The target is aspartate 1-decarboxylase from a bacterium, the enzyme that makes beta-alanine from aspartate: MLRQFLMAKIHGGTVTRCDLNYEGSCGLGEELLQASGIRPLEKVLVLNVSTGNRLETYAIRSATRGEIALNGAAARYASPGDKVIIIAFAILSDSEIATHRARILILNDRNQIKSAKLQRVSAR
The binder is a minibinder of 73 residues, and its starting sequence is: DEDTVAVISPSGNVVFIELTDNGGFDALVASSRRREEGLSLEEMEELLREAAEEDPDFDLEEALEAVRRMKRR

This is the structural model for those sequences.
Amino acid sequence: MLRQFLMAKIHGGTVTRCDLNYEGSCGLGEELLQASGIRPLEKVLVLNVSTGNRLETYAIRSATRGEIALNGAAARYASPGDKVIIIAFAILSDSEIATHRARILILNDRNQIKSAKLQRVSAR
Amino acid sequence: DEDTVAVISPSGNVVFIELTDNGGFDALVASSRRREEGLSLEEMEELLREAAEEDPDFDLEEALEAVRRMKRR
Repeated sequence: MLRQFLMAKIHGGTVTRCDLNYEGSCGLGEELLQASGIRPLEKVLVLNVSTGNRLETYAIRSATRGEIALNGAAARYASPGDKVIIIAFAILSDSEIATHRARILILNDRNQIKSAKLQRVSAR
Repeated sequence: DEDTVAVISPSGNVVFIELTDNGGFDALVASSRRREEGLSLEEMEELLREAAEEDPDFDLEEALEAVRRMKRR
């Protein structure tokens, strides 16, 4: 049986750029991709805390450290300065659940990683 | 969490560290996707020294104290 679980959550991110003329995506600085484990082209859910909007898109690598960009159609869901939560999910078999660890990052107002942790799937 | 710690450098490199029930360390070096399981304290400290060699902003002394503190509990 396959089930979806949290793989990564980037909490407290600030949108740095919205580019309507670029290919639709969520641009993340390399350090955010590495720390979260999110890979380029991976599906992400972007929750806009400032507006209440949410969207599904895919991650891309941004050359700019600390960047959180919403591009193309995604740019209509945010403005620079908006606070977002970026979530990725894993599809796990039953045998993978016990060893699964979600990565949770909390960012400061400059999109630097303020704290991080591994979260286990709770027993019962 | 008392059994887990993340060591975060100003450059954004993160080492996730978990002390297991058997008294060993599991480590994940996020920047390289390097994963180690069942490390002794000495092996965990060597991993941290290697991370500090790759990242001059990594606070090695703080990281070493964190894992030593975890082990003392």

The site on the target joins a strand, Lys114 to Leu118, to a helical patch around Gln34 and Ala35, with Ile113 and Gly37 to Arg39 in nearby loops. It is rich in positive charge, with Arg39, Arg61, Arg65, Arg101 and Arg103 all at or near the surface the binder covers. In the starting design, the binder's first two strands do most of the work. Ala6 rests against the target's Ala116, Ile8 against Ile113, Ser115 and Ala116, Val14 against Ala35, and Phe16 against Arg103, Ala116, Lys117 and Leu118. Asp1 forms a salt bridge with Arg120, and Glu18 forms salt bridges with Arg101 and Arg120. Arg33 lies close to the target's Arg39, a pairing of like charges. Both the complexes and the binding outcomes described here are computed from models; none has been measured.

The first design carries two mutations, phenylalanine in place of Ile8 on strand 1 and tyrosine in place of Arg33 on strand 4. Together they are predicted to diminish binding, so the starting design remains the running best. Phe8 keeps the contacts of Ile8 and adds Lys114, while Tyr33 leaves Arg39 for a marginal touch on Gln34. Phe16 loses its contact with Ala116, perhaps because the larger ring at position 8 crowds it.

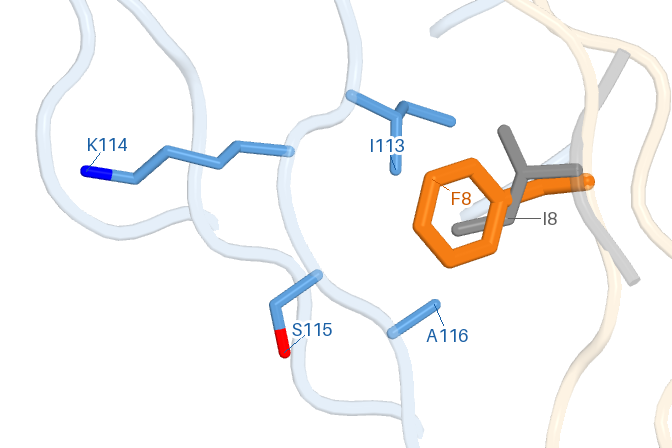
Phenylalanine (orange) in place of Ile8 (gray), beside the target's Ile113, Lys114, Ser115 and Ala116 (blue). Only one of the repeated predictions is pictured each time, with dashes for its possible hydrogen bonds; the description keeps to bonds found in a majority of the models.

Next, serine replaces Pro10, in the loop between strands 1 and 2. The predicted effect is close to nil, and the running best is unchanged. Pro10 sits at the edge of the target's Arg65; Ser10 gains a hydrogen bond to that arginine through its backbone. The added bond brings no visible benefit in the prediction.

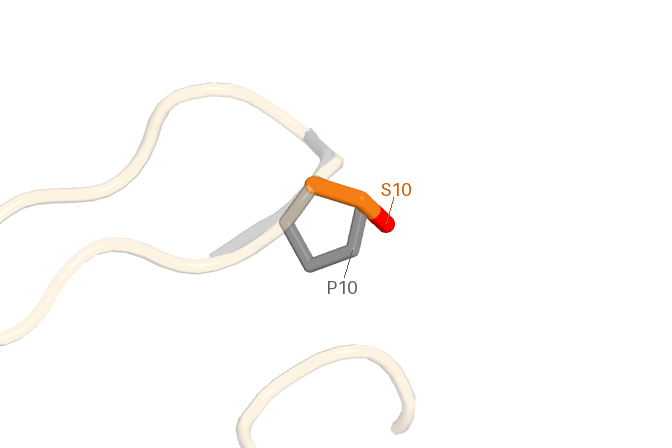
Serine in place of Pro10, with no target residue close enough to be drawn.

Another design pairs asparagine in place of Asp3 with lysine in place of Ser31. It is predicted to bind far more weakly and is set aside. In the running best, Asp3 lies at the margin of Arg120 and Ser31 at the margin of Gln34. The model gives the variant no reliable placement, so its contacts cannot be read. Losing a negative charge near Arg120 may contribute, but the two mutations cannot be separated.

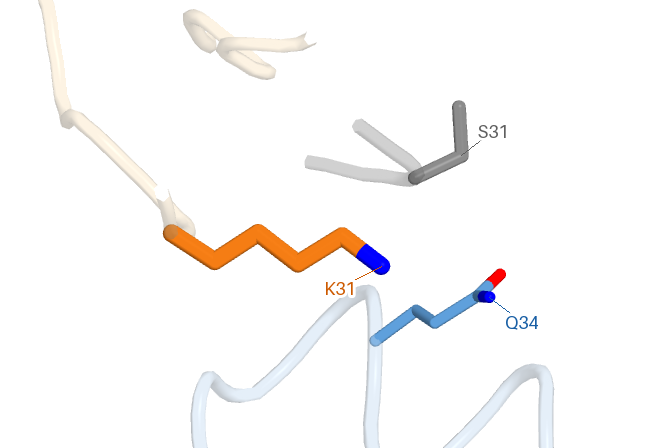
Lysine in place of Ser31, laid onto the earlier design's pose, near the target's Gln34.

Glycine in place of Ile8 is tested alone. The predicted effect is strongly negative, and Ile8 stays. Ile8 rests against Ile113, Ser115 and Ala116, and glycine has no side chain with which to cover them. That loss of nonpolar surface is the likely reason, although the variant has no dependable modelled pose to confirm it.

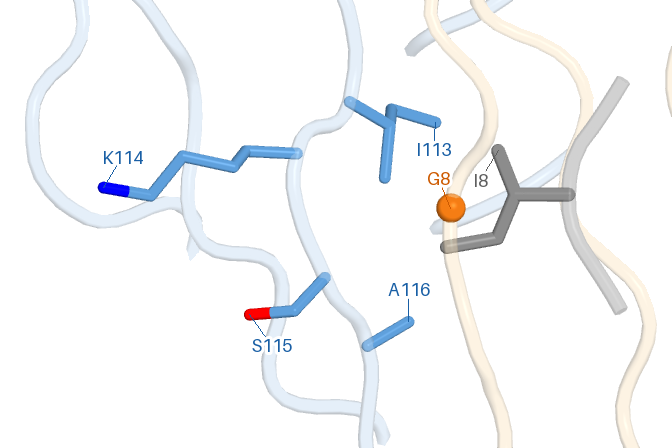
Glycine in place of Ile8, near the target's Ile113, Lys114, Ser115 and Ala116.

Phenylalanine in place of Leu28 on strand 3 then comes with isoleucine in place of Arg33. The pair is predicted to diminish binding severely, and the running best stands. Phe28 makes fuller contact with Arg103 than Leu28 does, while Ile33 has no lasting contact with the target. The loss is thus not explained by the contacts, and it cannot be assigned to either mutation.

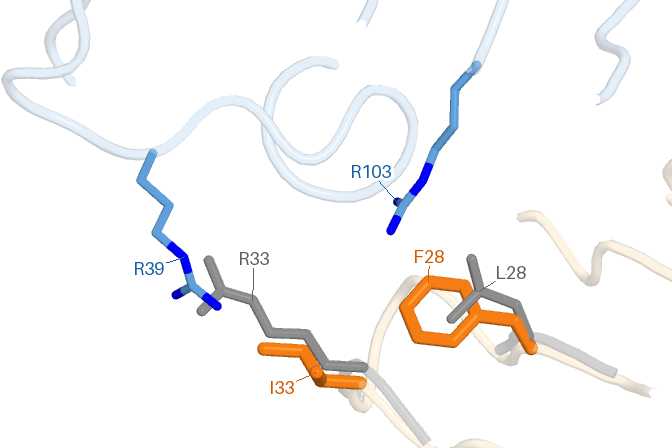
Phenylalanine in place of Leu28 and isoleucine in place of Arg33, near the target's Arg39 and Arg103.

Position 28 changes again, to isoleucine, this time with arginine in place of Ser31. This design is predicted to bind more tightly and becomes the running best. Ile28 stays at the fringe of Arg103, much as Leu28 did. Arg31 lies against Gln34, which Ser31 only grazed, and Val14 gains contact with Ile113. The longer side chain at position 31 plausibly helps by reaching Gln34, but the share due to Ile28 is unknown.

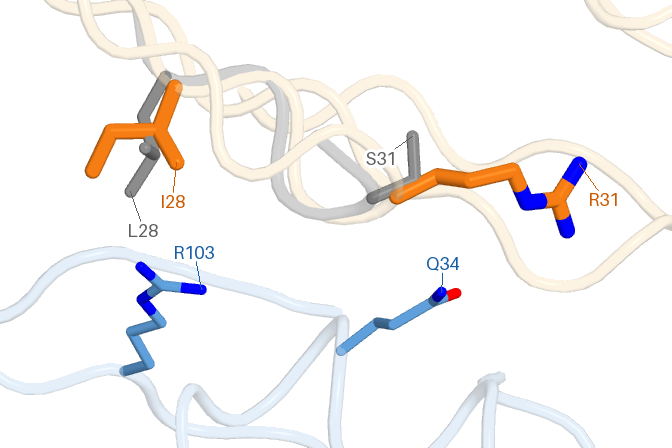
Arginine in place of Ser31 and isoleucine in place of Leu28, near the target's Gln34 and Arg103.

On this new background, aspartate replaces Glu18 on strand 2 and asparagine replaces Arg31. Binding is predicted to be much weaker, and both original residues are kept. Glu18 forms salt bridges with Arg101 and Arg120, and Arg31 covers Gln34. Both replacements are shorter, so lost reach is a reasonable suspicion, but the variant's pose is too uncertain to show which contacts fail.

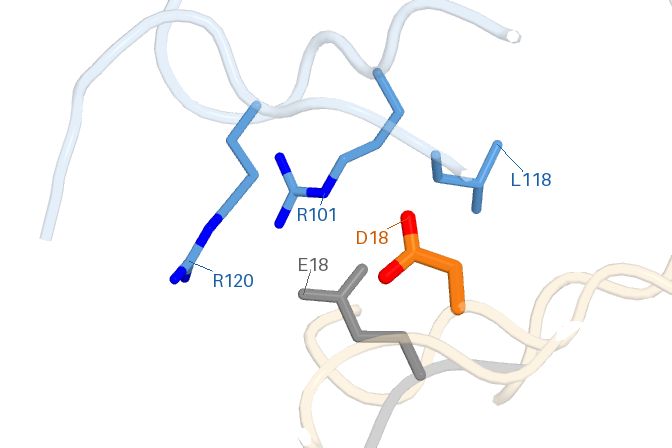
Aspartate in place of Glu18, near the target's Arg101, Leu118 and Arg120.

Glutamine in place of Thr4, near the start of strand 1, is a single mutation. It is predicted to boost binding and is carried forward in the running best. Thr4 only skims Leu118, whereas the side chain of Gln4 lies against Leu118 and hydrogen-bonds to its backbone. Glu18 also comes to rest against Arg101 and Leu118. A longer polar side chain appears to suit this spot, where it can offer both contact and a hydrogen bond.

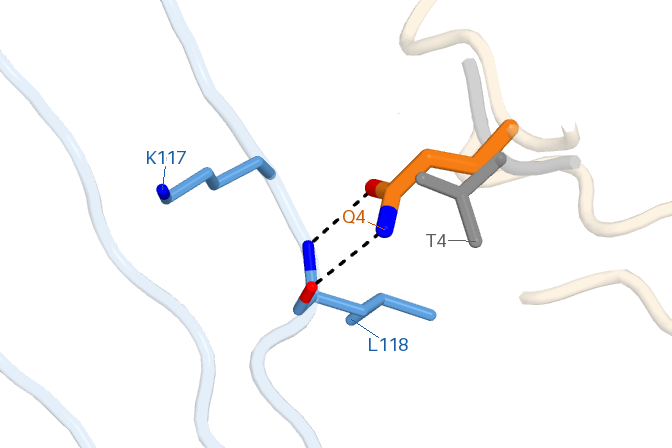
Glutamine in place of Thr4, near the target's Lys117 and Leu118.

Methionine in place of Ala6 follows, also alone. The predicted effect is negative, and Ala6 remains. Met6 touches more of the target than Ala6 does, adding Lys117 and Leu118 to Ala116. Yet Glu18 no longer rests against Arg101 and Leu118, which suggests that the bulkier side chain gains its contacts at a neighbor's expense.

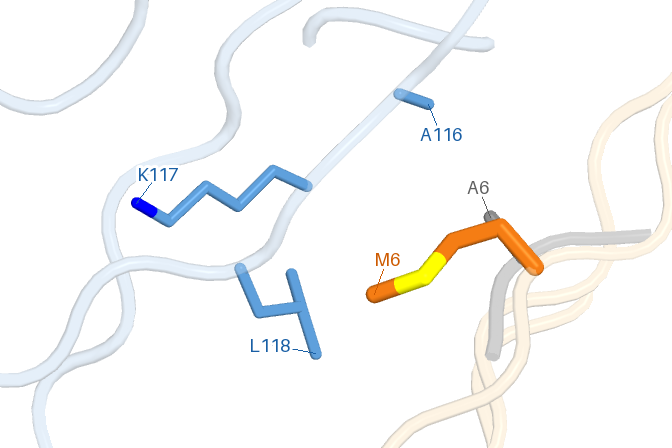
Methionine in place of Ala6, near the target's Ala116, Lys117 and Leu118.

Glutamate in place of Ser11 is then combined with tryptophan in place of Glu18. The design is predicted to bind far more weakly and is not kept. Ser11 hydrogen-bonds to Arg65 through its backbone, and Glu18 pairs with Arg101. Tryptophan has no charge to offer that arginine, a likely part of the loss, but the effect of Glu11 is not isolated and no trustworthy pose is available.

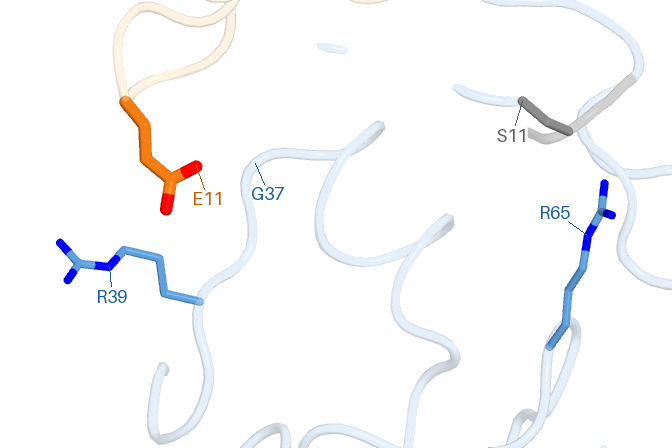
Glutamate in place of Ser11, laid onto the earlier design's pose, near the target's Gly37, Arg39 and Arg65.

In the next design, glutamate replaces Ala6 and phenylalanine replaces Arg31. Together they are predicted to diminish binding, leaving the running best as it was. Glu6 still touches Ala116, and Phe31 exchanges side-chain contact with Gln34 for a backbone hydrogen bond to it. Val14 loses Ile113, and Glu18 loses its packing against Arg101 and Leu118. A charged group beside Ala116 seems a poor match, though Phe31 may share the blame.

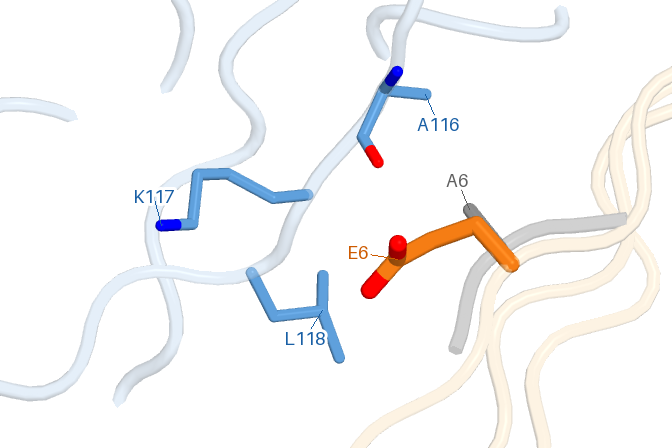
Glutamate in place of Ala6, near the target's Ala116, Lys117 and Leu118.

Threonine in place of Ser32, in the loop before strand 4, is predicted to leave binding essentially unchanged, and serine is retained. Neither residue has a stable contact with the target, which fits the lack of effect.

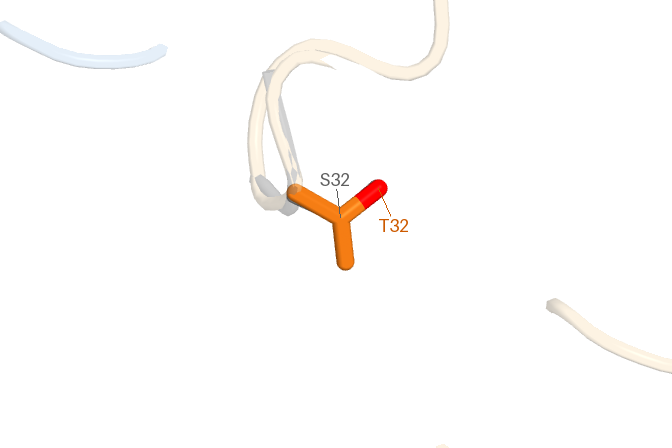
Threonine in place of Ser32, with no target residue close enough to be drawn.

The same threonine at position 32 returns, now with aspartate in place of Gln4. This design is predicted to bind more weakly, and Gln4 stays. Asp4 loses both the hydrogen bond to the Leu118 backbone and the contact with its side chain. Since threonine at position 32 is neutral by itself, the loss most likely comes from Asp4, whose side chain is shorter and charged.

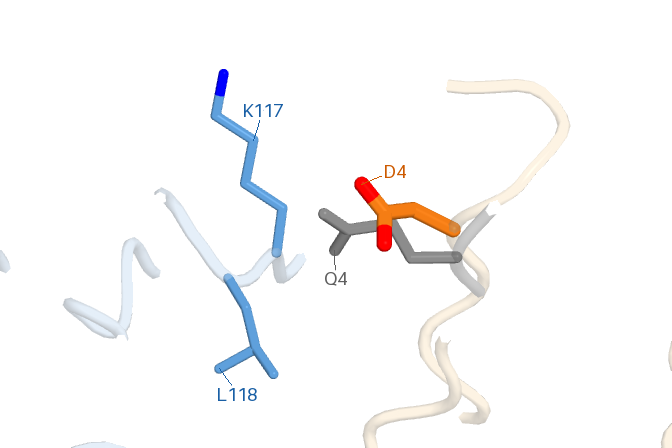
Aspartate in place of Gln4, near the target's Lys117 and Leu118.

Phenylalanine in place of Ile8 also comes back, joined by tyrosine in place of Phe16 on strand 2. Again the predicted effect is negative, and neither mutation is adopted. Tyr16 keeps every contact of Phe16 and adds a side-chain hydrogen bond to the backbone of Ala35. Phe8 gains Lys114 but loses Ala116, and Val14 loses Ile113. The extra hydrogen bond does not make up for whatever the pair costs.

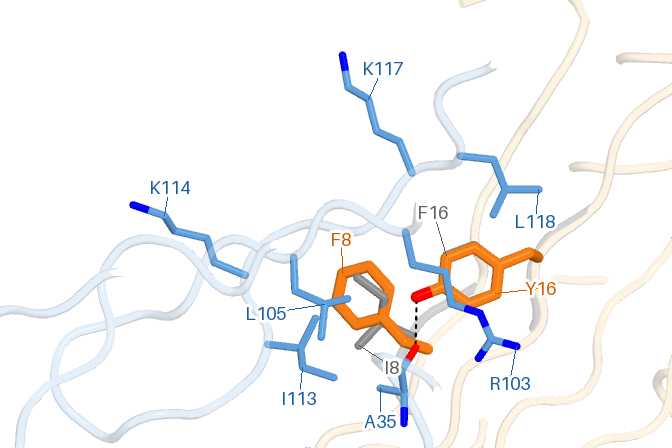
Tyrosine in place of Phe16 and phenylalanine in place of Ile8, near the target's Ala35, Arg103, Leu105, Ile113, Lys114, Lys117 and Leu118.

Asparagine in place of Gln4 is a milder change than aspartate, made alone. It too is predicted to diminish binding, and glutamine holds its place. Asn4 keeps the hydrogen bond to the Leu118 backbone but not the contact with the side chain, and Glu18 again loses its packing against Arg101 and Leu118. With the same amide group on a shorter chain, length appears to matter here.

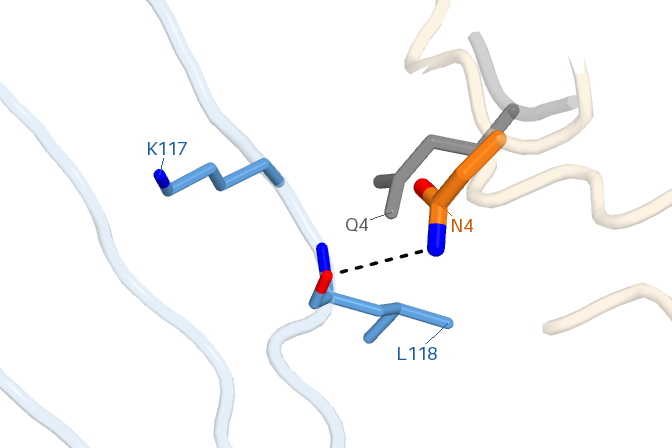
Asparagine in place of Gln4, near the target's Lys117 and Leu118.

Finally, glutamate replaces Pro10 and aspartate replaces Ala30, in the loop after strand 3. Binding is predicted to be far weaker, and the running best is kept. Glu10 retains the backbone hydrogen bond to Arg65, and Asp30 gains contact with Gln34 and Ala35 and a hydrogen bond to the Ala35 backbone. Against this, Val14 loses Ile113 and Arg31 loses Gln34. The contacts do not account for so large a drop, nor show which mutation causes it.

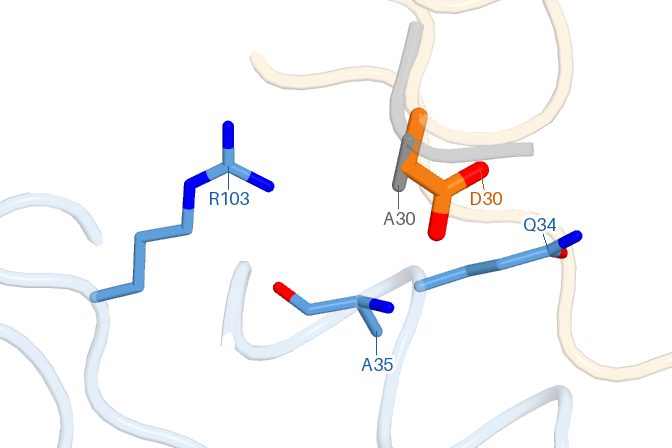
Aspartate in place of Ala30, near the target's Gln34, Ala35 and Arg103.

The overall best design therefore differs from the start by three mutations, glutamine at position 4, isoleucine at 28 and arginine at 31, and is predicted to bind far more tightly than the start: DEDQVAVISPSGNVVFIELTDNGGFDAIVARSRRREEGLSLEEMEELLREAAEEDPDFDLEEALEAVRRMKRR

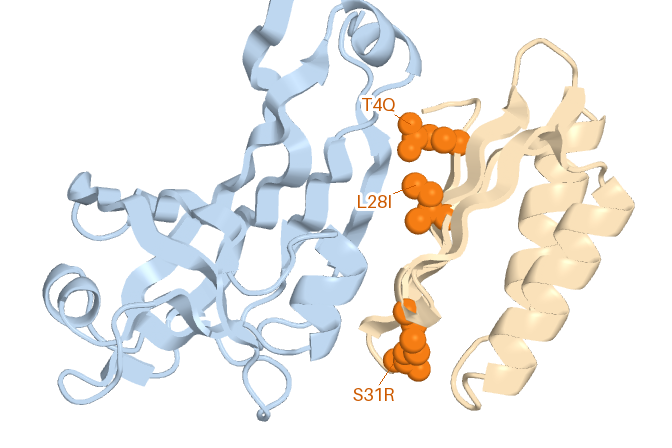
The whole final complex, with the target in pale blue, the binder in pale orange and the side chains that differ from the start as orange spheres.

For this target, the predictions favor a binder whose first two strands lie closely along Ile113 to Leu118. Position 8 wants a medium-sized nonpolar side chain: glycine is very costly, and phenylalanine does worse both times, though never alone. Position 6 favors small alanine, since methionine loses by itself and glutamate loses in company. Position 4 favors glutamine, long enough to cover Leu118 while bonding to its backbone; threonine, asparagine and aspartate all do worse. Phe16 spans Arg103 to Leu118 and is best left alone, although tyrosine was tried only beside another mutation. Glu18 supplies the negative charge facing Arg101, and both its replacements come with large losses, again in pairs. At position 31, arginine against Gln34 is the best choice seen, with its benefit not separated from that of Ile28. Arg33 remains an open question: it lies near the target's Arg61 in the final model, but its replacements were tested only alongside other mutations. The broader caution is that added contacts do not guarantee a better prediction, particularly when a larger side chain disturbs its neighbors.